Sequence changes in an antibody Fv modelled against oyster lysozyme 3

The target is the I-type lysozyme domain of lysozyme 3 from Crassostrea virginica: TGIVSQQCLQCICNVESGCKAIGCHFDVNSDSCGYFQIKEGYWHDCGSPGSSWRSCANDLACASKCVQAYMSRYIGFSGCSHSCESYARIHNGGPAGCKHTNTLGYWSHVHAQGCS

The starting Fv, with heavy (HC) and light (LC) chains each numbered sequentially, is: VH: EVQLVQSGAEVKKPGSSVKVSCKASGGFSSRQIISWVRQAPGQGLEWMGVILVGYGLSNYAQKFQGRVTITADESTSTAYMELSSLRSEDTAVYYCARERSYSYGFGSWGQGTLVTVSS VL: NFMLTQPHSVSESPGKTVTISCTRSSGSISKKDLQWYQQRPGSAPTTVIYEANKRPSGVPDRFSGSIDSSSNSASLTISGLKTEDEADYYCQSVDISLNQYVFGGGTKLTVL

Predicted structure:
Amino acid sequence: TGIVSQQCLQCICNVESGCKAIGCHFDVNSDSCGYFQIKEGYWHDCGSPGSSWRSCANDLACASKCVQAYMSRYIGFSGCSHSCESYARIHNGGPAGCKHTNTLGYWSHVHAQGCS
Amino acid sequence: EVQLVQSGAEVKKPGSSVKVSCKASGGFSSRQIISWVRQAPGQGLEWMGVILVGYGLSNYAQKFQGRVTITADESTSTAYMELSSLRSEDTAVYYCARERSYSYGFGSWGQGTLVTVSS
Amino acid sequence: NFMLTQPHSVSESPGKTVTISCTRSSGSISKKDLQWYQQRPGSAPTTVIYEANKRPSGVPDRFSGSIDSSSNSASLTISGLKTEDEADYYCQSVDISLNQYVFGGGTKLTVL
Repeated sequence: TGIVSQQCLQCICNVESGCKAIGCHFDVNSDSCGYFQIKEGYWHDCGSPGSSWRSCANDLACASKCVQAYMSRYIGFSGCSHSCESYARIHNGGPAGCKHTNTLGYWSHVHAQGCS
Repeated sequence: EVQLVQSGAEVKKPGSSVKVSCKASGGFSSRQIISWVRQAPGQGLEWMGVILVGYGLSNYAQKFQGRVTITADESTSTAYMELSSLRSEDTAVYYCARERSYSYGFGSWGQGTLVTVSS
Repeated sequence: NFMLTQPHSVSESPGKTVTISCTRSSGSISKKDLQWYQQRPGSAPTTVIYEANKRPSGVPDRFSGSIDSSSNSASLTISGLKTEDEADYYCQSVDISLNQYVFGGGTKLTVL
């Protein structure tokens, strides 16, 4: 439950991992983990749910809770509409991601999963 | 441990602006969230607005929209609140407050800055 | 927008227990975004409870907090009242989606 619809979470999850607990993999300058490919800083931003970053990211319920908390925290700062596009772009590009053109490609992939 | 030190008291004329500073002794991270809260004499606490420091993203209480600007400078670890078009009812103590990590509450408060608006 | 309503004042004798209420006017009260602050005369506020029932380091365990979903309210309870507890107490919450923070009107606690 939360401000991001379950359909939207599914689309993001599919793009990030095929919606699977894929463990941790190095991505750019640090590891990204699990269903939503969450970095450690993201996990801290969402309130550090669960017993650890790595375990939470690889547990669908915990990772979903983290994404919901992250979006609840930052959507109001962003000034963007409360839409799956905004959430996806914030997921990809951080608190201001819905304003940056470099997240539009990511949104295109999430949109292709059937979300709008 | 983390201390917020605010600029000194100010006396202003109606119609002018005031800019209050708030320096964090432990520094800012890009994810720090600073709010400004005021308290008129004998009155309760009134939230004015908030900033997400490293992103320069601010949100203001509706009452102050158009009159308040909240900014931050990471290099000097200082947040600012500027209130324009001052009136006598803006006489208050102005506080900065740093949010507790991943909480919607304040973990530390500045000492307060008295702004007196006198005609 | 929602309001947070507190009694204007409460009083109680040293050693006794007092409870201060905070009722949210619309939308459900939430543990994760409910705080309590103490403000002594002439001083900045300090946090005594965050996330409805958690105490910051240094706050005595005689301060406690709770939520009652059925009345859409929170309570701050102070047991073993001491004269230094005499202060104003504010609850605070947030409309998360709009990032709008709301304080209650404040409660003056007198320790007789």

All structures and binding effects described here are computational predictions, not measurements.

The first variant combines HC R31N in CDR-H1 with HC E99S in CDR-H3. In the starting sequence, HC R31 forms a salt bridge with target D45, while HC E99 only grazes target R73. The variant's engagement with the target likely fades, and the starting sequence remains the parent. No reliable pose emerges. Loss of the salt bridge may contribute, but the two changes cannot be separated here.

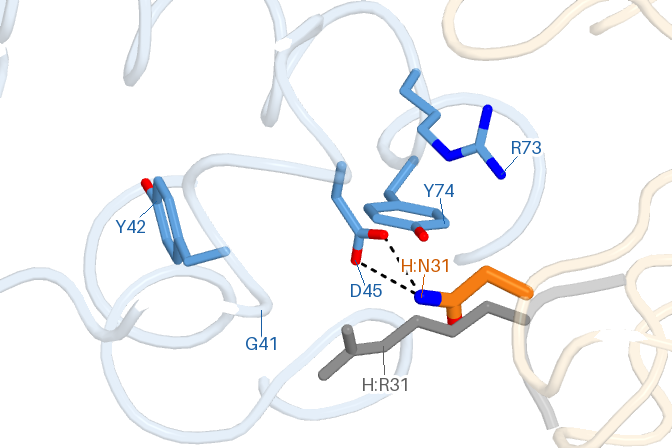
HC R31N near target D45, R73 and Y74, with the old side chain in gray, the new one in orange and target residues in blue. The close-ups each come from a single predicted structure, whose polar contacts are dashed; only those that persist from model to model count as bonds in the text.

HC Y102P and HC Y104N replace two CDR-H3 tyrosines. HC Y102 lies against target H44, D45 and G47 and hydrogen-bonds to the backbone of the first two, whereas HC Y104 brushes target S72 and R73. With these changes, predicted binding weakens, and neither is kept. The proline contacts target D45, C46 and R73, the asparagine finds no stable partner, and HC I33 reaches target R73. The new packing may not repay the lost hydrogen bonds in this background.

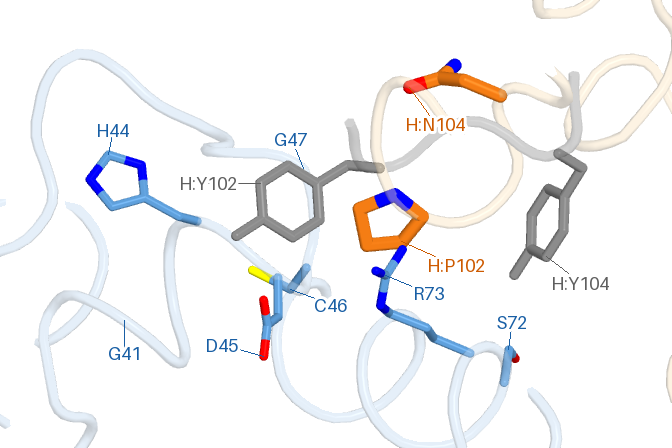
HC Y102P and HC Y104N with target H44, D45, C46, G47, S72 and R73.

HC Y104D is made alone, placing an acid where the tyrosine skims target S72 and R73. Set against the parent sequence, this variant is predicted to be a much weaker binder and is discarded. The complex cannot be modelled with confidence, and the tyrosine's marginal contacts do not explain so large an effect.

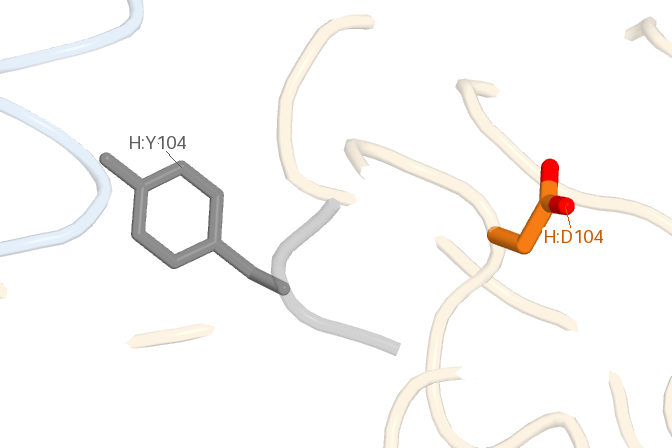
HC Y104D, with the parent overlaid on the new pose and no target residue close enough to be drawn.

HC R31N is next paired with LC S97L in CDR-L3. The arginine forms the salt bridge to target D45, and the serine's backbone hydrogen-bonds to target H82. This variant's engagement with the target likely intensifies slightly, and it becomes the parent sequence. HC N31 hydrogen-bonds to target D45 and Y74, rests against the latter, and bonds through its backbone to target R73. LC L97 keeps the backbone bond and adds packing against target I3 and H82. Either the polar network or the added nonpolar contact could account for the gain.

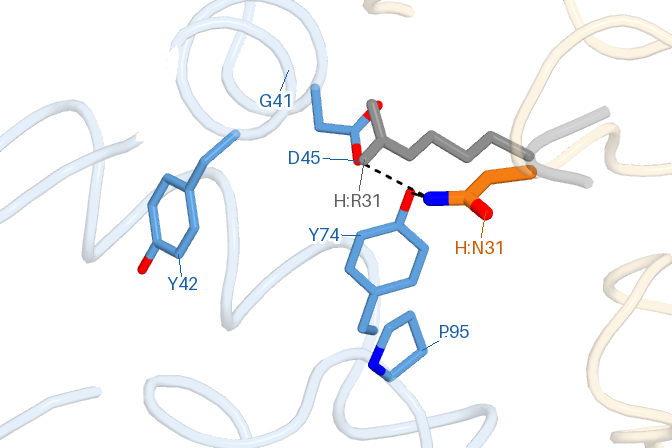
HC R31N with target Y42, D45, Y74 and P95.

HC Y104D now accompanies LC N99A. The tyrosine sits at the margin of the interface, and the CDR-L3 asparagine lies against target G76 and F77. With both changes, modelled binding holds steady, and the parent sequence is retained. LC A99 touches the same residues, while HC D104 makes no lasting contact. HC Y102 shifts from target G47 toward R73 and F77, and HC N31 loses its bond to target R73. The effect of aspartate at HC 104 therefore appears to depend on the surrounding sequence.

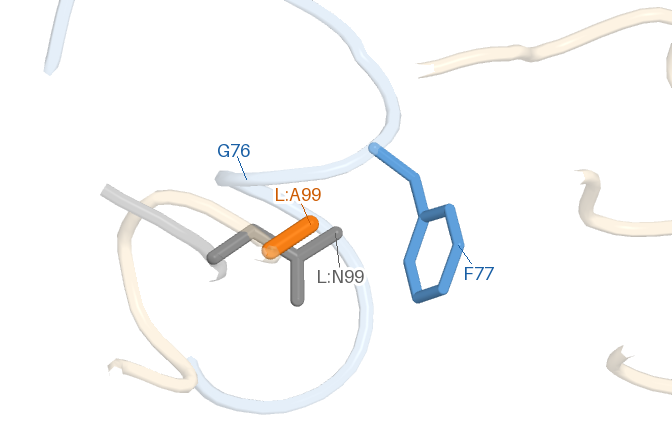
LC N99A beside target G76 and F77.

HC Y55V shortens a CDR-H2 side chain that rests on target P95. Compared with the parent sequence, the variant is a weaker predicted binder and is not kept. Valine still reaches target P95, but HC L57 loses target A96 and LC L97 loses its backbone bond to target H82. Aromatic rings stack well on proline, and a small branched side chain may support the pose less well.

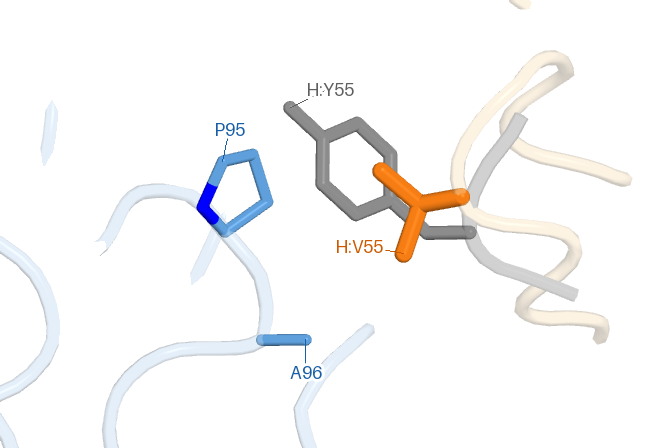
HC Y55V beside target P95 and A96.

HC N31A removes the amide from a residue that hydrogen-bonds to target D45 and Y74 and, through its backbone, to target R73. The variant's engagement with the target likely fades, so asparagine stays. Alanine makes only glancing contact with these residues, and LC L97 loses its bond to target H82. New contacts from HC Y102 to target S48 and from LC K32 to target T1 apparently do not compensate, suggesting that the asparagine's hydrogen bonds matter.

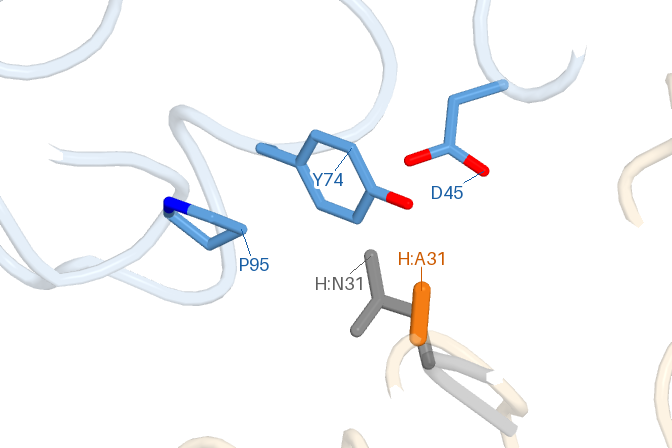
HC N31A with target D45, Y74 and P95.

HC L57Y replaces a CDR-H2 leucine nestled against target F77, P95 and A96. With this change, binding is expected to weaken, and the parent sequence stands. Tyrosine contacts target F77, S78 and A96, but both it and HC L52 lose target P95. Although other contacts form, the backbone bonds from HC N31 and LC L97 disappear. The rigid ring probably fits this hydrophobic patch only by displacing its neighbours.

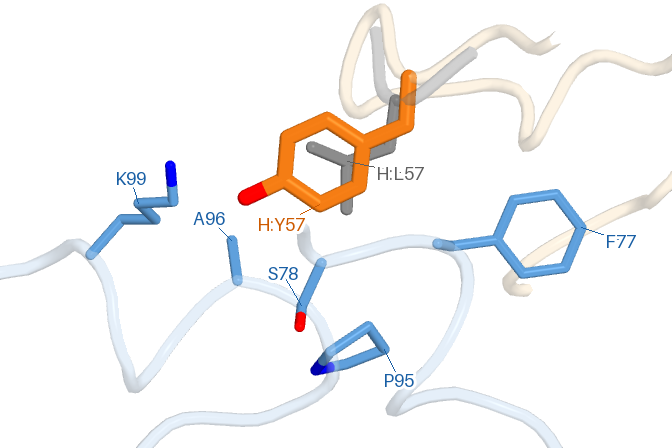
HC L57Y with target F77, S78, P95 and A96.

HC L52T and HC Y55R alter CDR-H2 together. The leucine contacts target Y74, F77 and P95, and the tyrosine shares that proline. Set against the parent sequence, the variant is computed to be a far weaker binder and is dropped. It has no dependable pose. A smaller polar residue and a charged one plausibly suit this nonpolar surface poorly, though their separate effects are unknown.

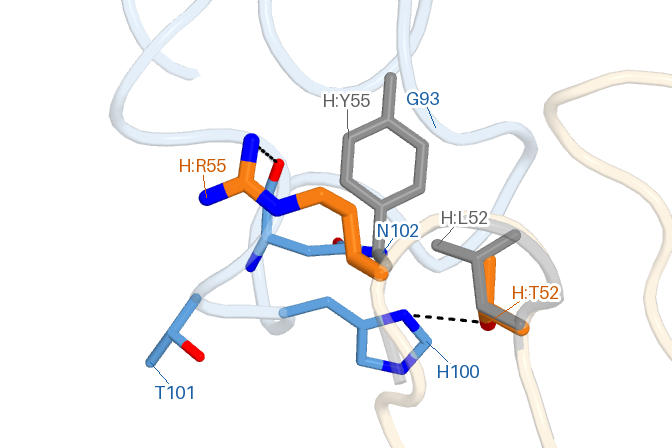
HC L52T and HC Y55R near target G93, H100, T101 and N102, with the parent overlaid on the new pose.

LC I96T changes a CDR-L3 residue that leans on target S72. The variant's engagement with the target likely remains steady, and the change is not carried forward. Threonine only brushes target G76. Elsewhere, the heavy chain gains packing on target D45, A69 and R73 while losing A96. The isoleucine's contact seems dispensable, or readily offset.

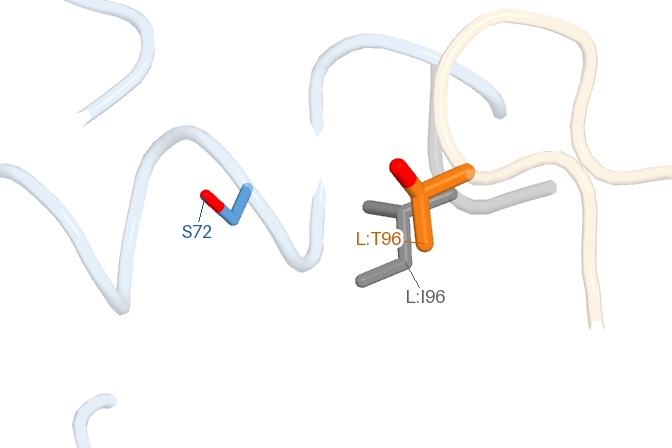
LC I96T beside target S72.

LC N99Q lengthens by one methylene the amide side chain that lies against target G76 and F77. With this change, predicted binding improves slightly, and the variant becomes the parent sequence. Glutamine preserves that packing and hydrogen-bonds to the backbone of target R73, while LC L97 gains a main-chain bond with target G76. The extra reach probably brings the amide within bonding distance of the target helix.

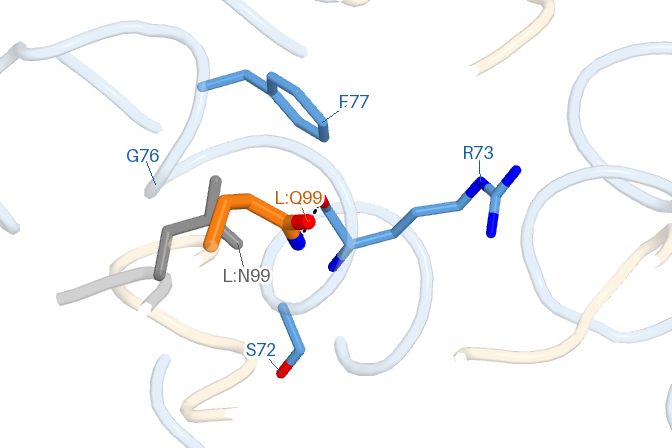
LC N99Q with target S72, R73, G76 and F77.

HC Y102P is combined with HC Y104D. In the current parent, HC Y102 contacts target H44 and D45, and HC Y104 grazes target R73. Relative to the parent sequence, the variant is predicted to be an equivalent binder and is not adopted. The proline and HC I33 both meet target R73, and the aspartate has no consistent partner. HC R100 now bonds to the backbone of target H44 and touches target G47, possibly standing in for HC Y102.

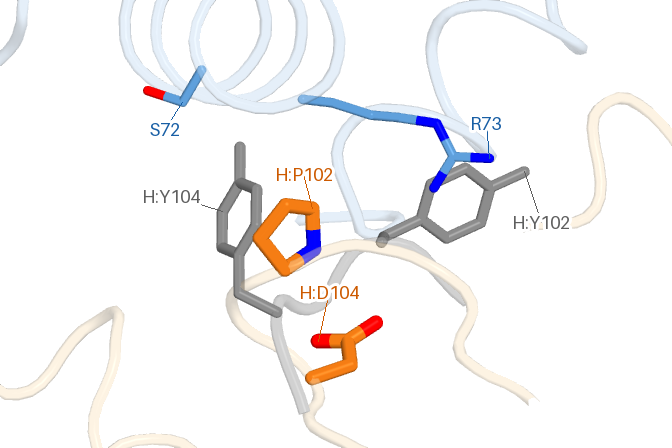
HC Y102P and HC Y104D near target S72 and R73, with the parent overlaid on the new pose.

HC L57M exchanges the leucine on target F77, P95 and A96 for an unbranched hydrophobic residue. The variant's engagement with the target likely intensifies a little, making it the parent sequence. Methionine touches the same residues, while hydrogen bonds from HC N31 to target Y74 and from LC L97 to target G76 are lost. Its flexibility may allow a closer fit, but the contacts alone do not explain the gain.

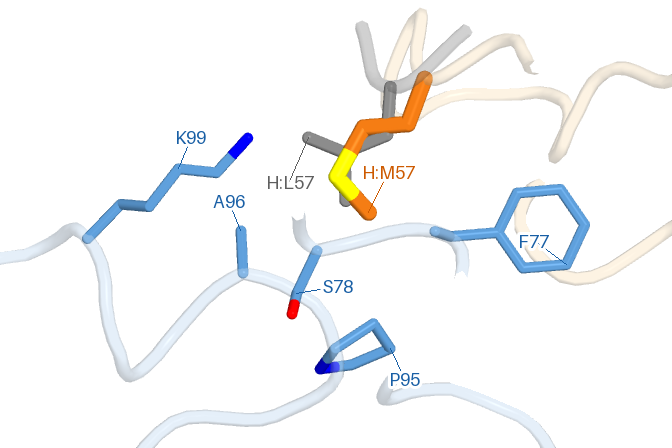
HC L57M with target F77, P95 and A96.

HC Y102T replaces a tyrosine whose packing is now limited to target G47. With threonine, modelled binding weakens slightly, and the parent sequence is unchanged. The shorter side chain scarcely reaches target G47, and HC M57 loses target A96, although HC N31 regains its bond to target Y74. The small cost may reflect lost packing with little to replace it.

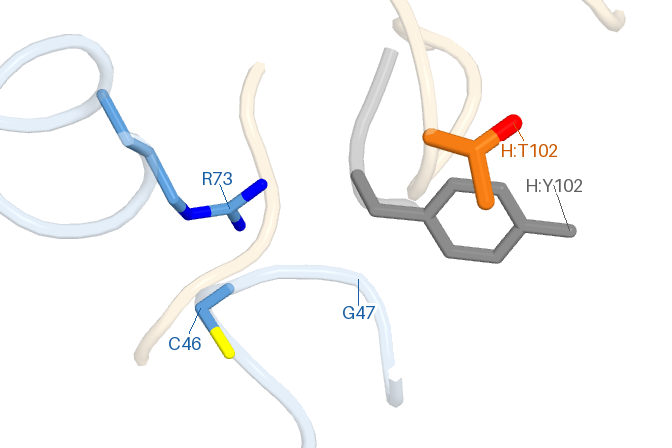
HC Y102T with target C46, G47 and R73.

HC M57L restores leucine at the position contacting target F77, P95 and A96, while HC Y102F removes the hydroxyl from the ring on target G47. Set against the parent sequence, this variant is an equivalent binder in the prediction, so neither change is kept. Leucine holds the same contacts, and phenylalanine covers target H44 and G47. HC N31 and LC L97 each trade some contacts for others. The hydroxyl appears unnecessary here, though small opposing effects could be cancelling.

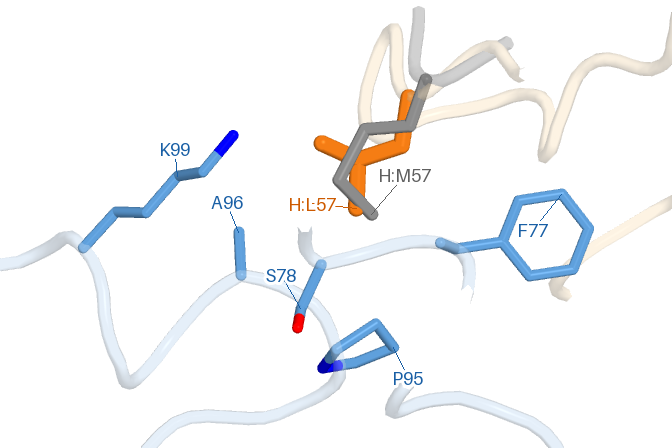
HC M57L with target F77, P95 and A96.

HC I33S in CDR-H1 is paired with HC Y55F. The isoleucine presses against target F77, and the tyrosine against target P95. The variant's engagement with the target likely fades sharply, and it is set aside. No trustworthy pose is obtained. Removing hydrophobic cover from target F77 is the more drastic chemical step and a plausible cause, but neither change is tested alone.

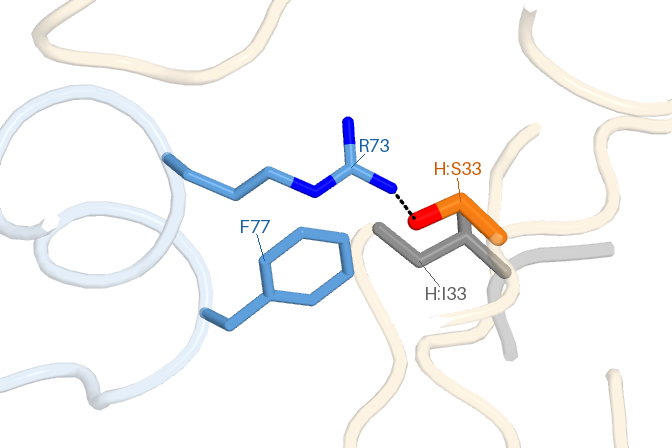
HC I33S beside target R73 and F77.

LC L97N and LC Q99W alter CDR-L3 together. The leucine contacts target I3 and H82, and the glutamine lies on target G76 and F77 while bonding to the target R73 backbone. With these changes, predicted binding weakens greatly, and both are rejected. Asparagine merely skims target G76, while tryptophan sits on target R73 and F77 without the hydrogen bond. HC I33 loses target F77, although HC N59 gains it. Lost leucine packing and crowding by the indole may both contribute.

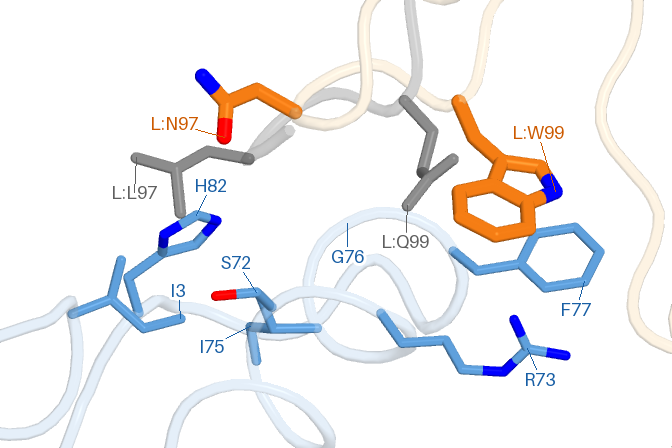
LC L97N and LC Q99W with target I3, R73, G76, F77 and H82.

HC S101I enlarges a CDR-H3 residue that has no persistent target contact. Compared with the parent sequence, the variant is expected to bind about equally well, and serine is retained. Isoleucine brushes target H44 and G47, HC Y102 bonds to the target G47 backbone, and HC M57 trades target P95 and A96 for S78. The added hydrophobic surface is probably too peripheral to help.

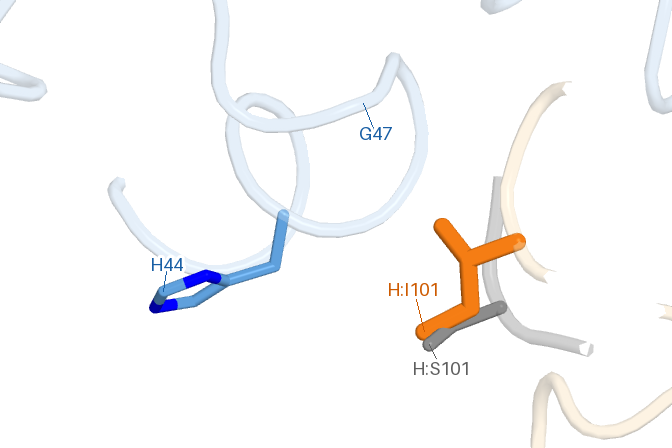
HC S101I near target H44 and G47.

HC S29A in CDR-H1 is combined with HC Y102P. The serine has no stable contact with the target, and the tyrosine rests on target G47. With this pair, predicted binding improves slightly, and both changes enter the parent sequence. Alanine likewise lacks a partner, and proline only grazes target S72 and R73. However, HC N31 regains its bond to target Y74, HC Y55 adds target A96, and HC M57 adds target S78. The benefit may be indirect, through loop shape, and cannot be assigned to either change.

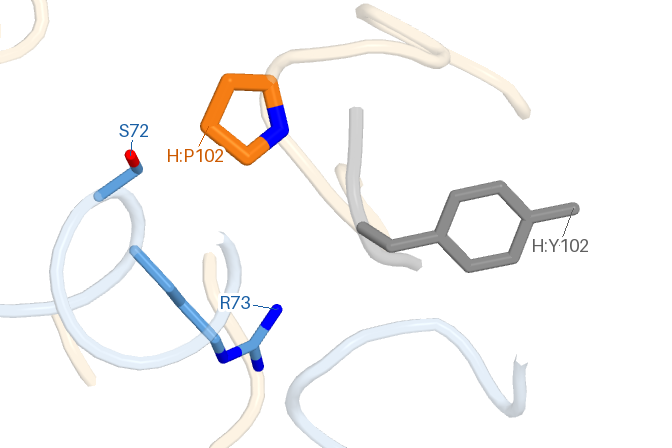
HC Y102P near target S72 and R73, with the parent overlaid on the new pose.

The best design overall carries HC S29A, R31N, L57M and Y102P together with LC S97L and N99Q: VH: EVQLVQSGAEVKKPGSSVKVSCKASGGFASNQIISWVRQAPGQGLEWMGVILVGYGMSNYAQKFQGRVTITADESTSTAYMELSSLRSEDTAVYYCARERSPSYGFGSWGQGTLVTVSS VL: NFMLTQPHSVSESPGKTVTISCTRSSGSISKKDLQWYQQRPGSAPTTVIYEANKRPSGVPDRFSGSIDSSSNSASLTISGLKTEDEADYYCQSVDILLQQYVFGGGTKLTVL

Although each accepted step is slight, this design is predicted to bind far better than the starting Fv. Its interface is modelled with moderate confidence.

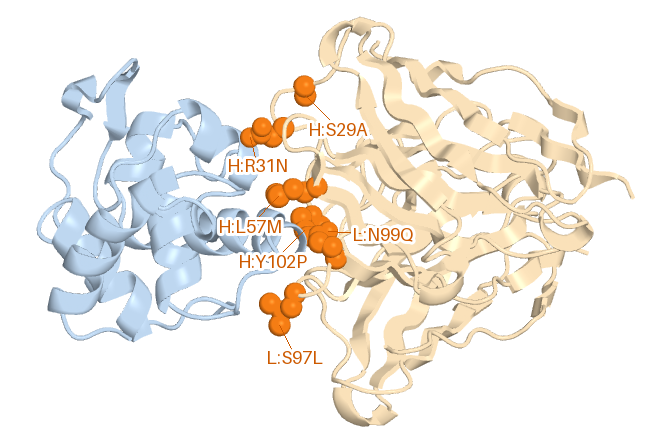
The final complex, with the target in pale blue, the Fv in pale orange and side chains that differ from the start as orange spheres.

The predictions favor a binder that covers target F77 and P95 with hydrophobic side chains. HC I33, V50, L52 and M57 gather around target F77, while HC L52, Y55 and M57 meet target P95. At HC 57, flexible methionine is marginally preferred to leucine, and leucine is preferred to tyrosine. At HC 55, tyrosine is preferred to valine. Around this core, the models favor an asparagine at HC 31 that hydrogen-bonds to target D45 and Y74, and a glutamine at LC 99 against target G76 and F77, although its bond to target R73 does not persist in the final model. Leucine at LC 97 adds nonpolar contact with target I3 and H82, but its contribution is never isolated.

The predictions disfavor alanine at HC 31, as well as paired changes that put polar residues into the hydrophobic core or combine a polar LC 97 with a bulky LC 99. LC 96 and HC 101 tolerate the changes tried. HC 102 and HC 104 appear to depend on context, so proline at the former and aspartate at the latter are best judged within the full sequence that will carry them.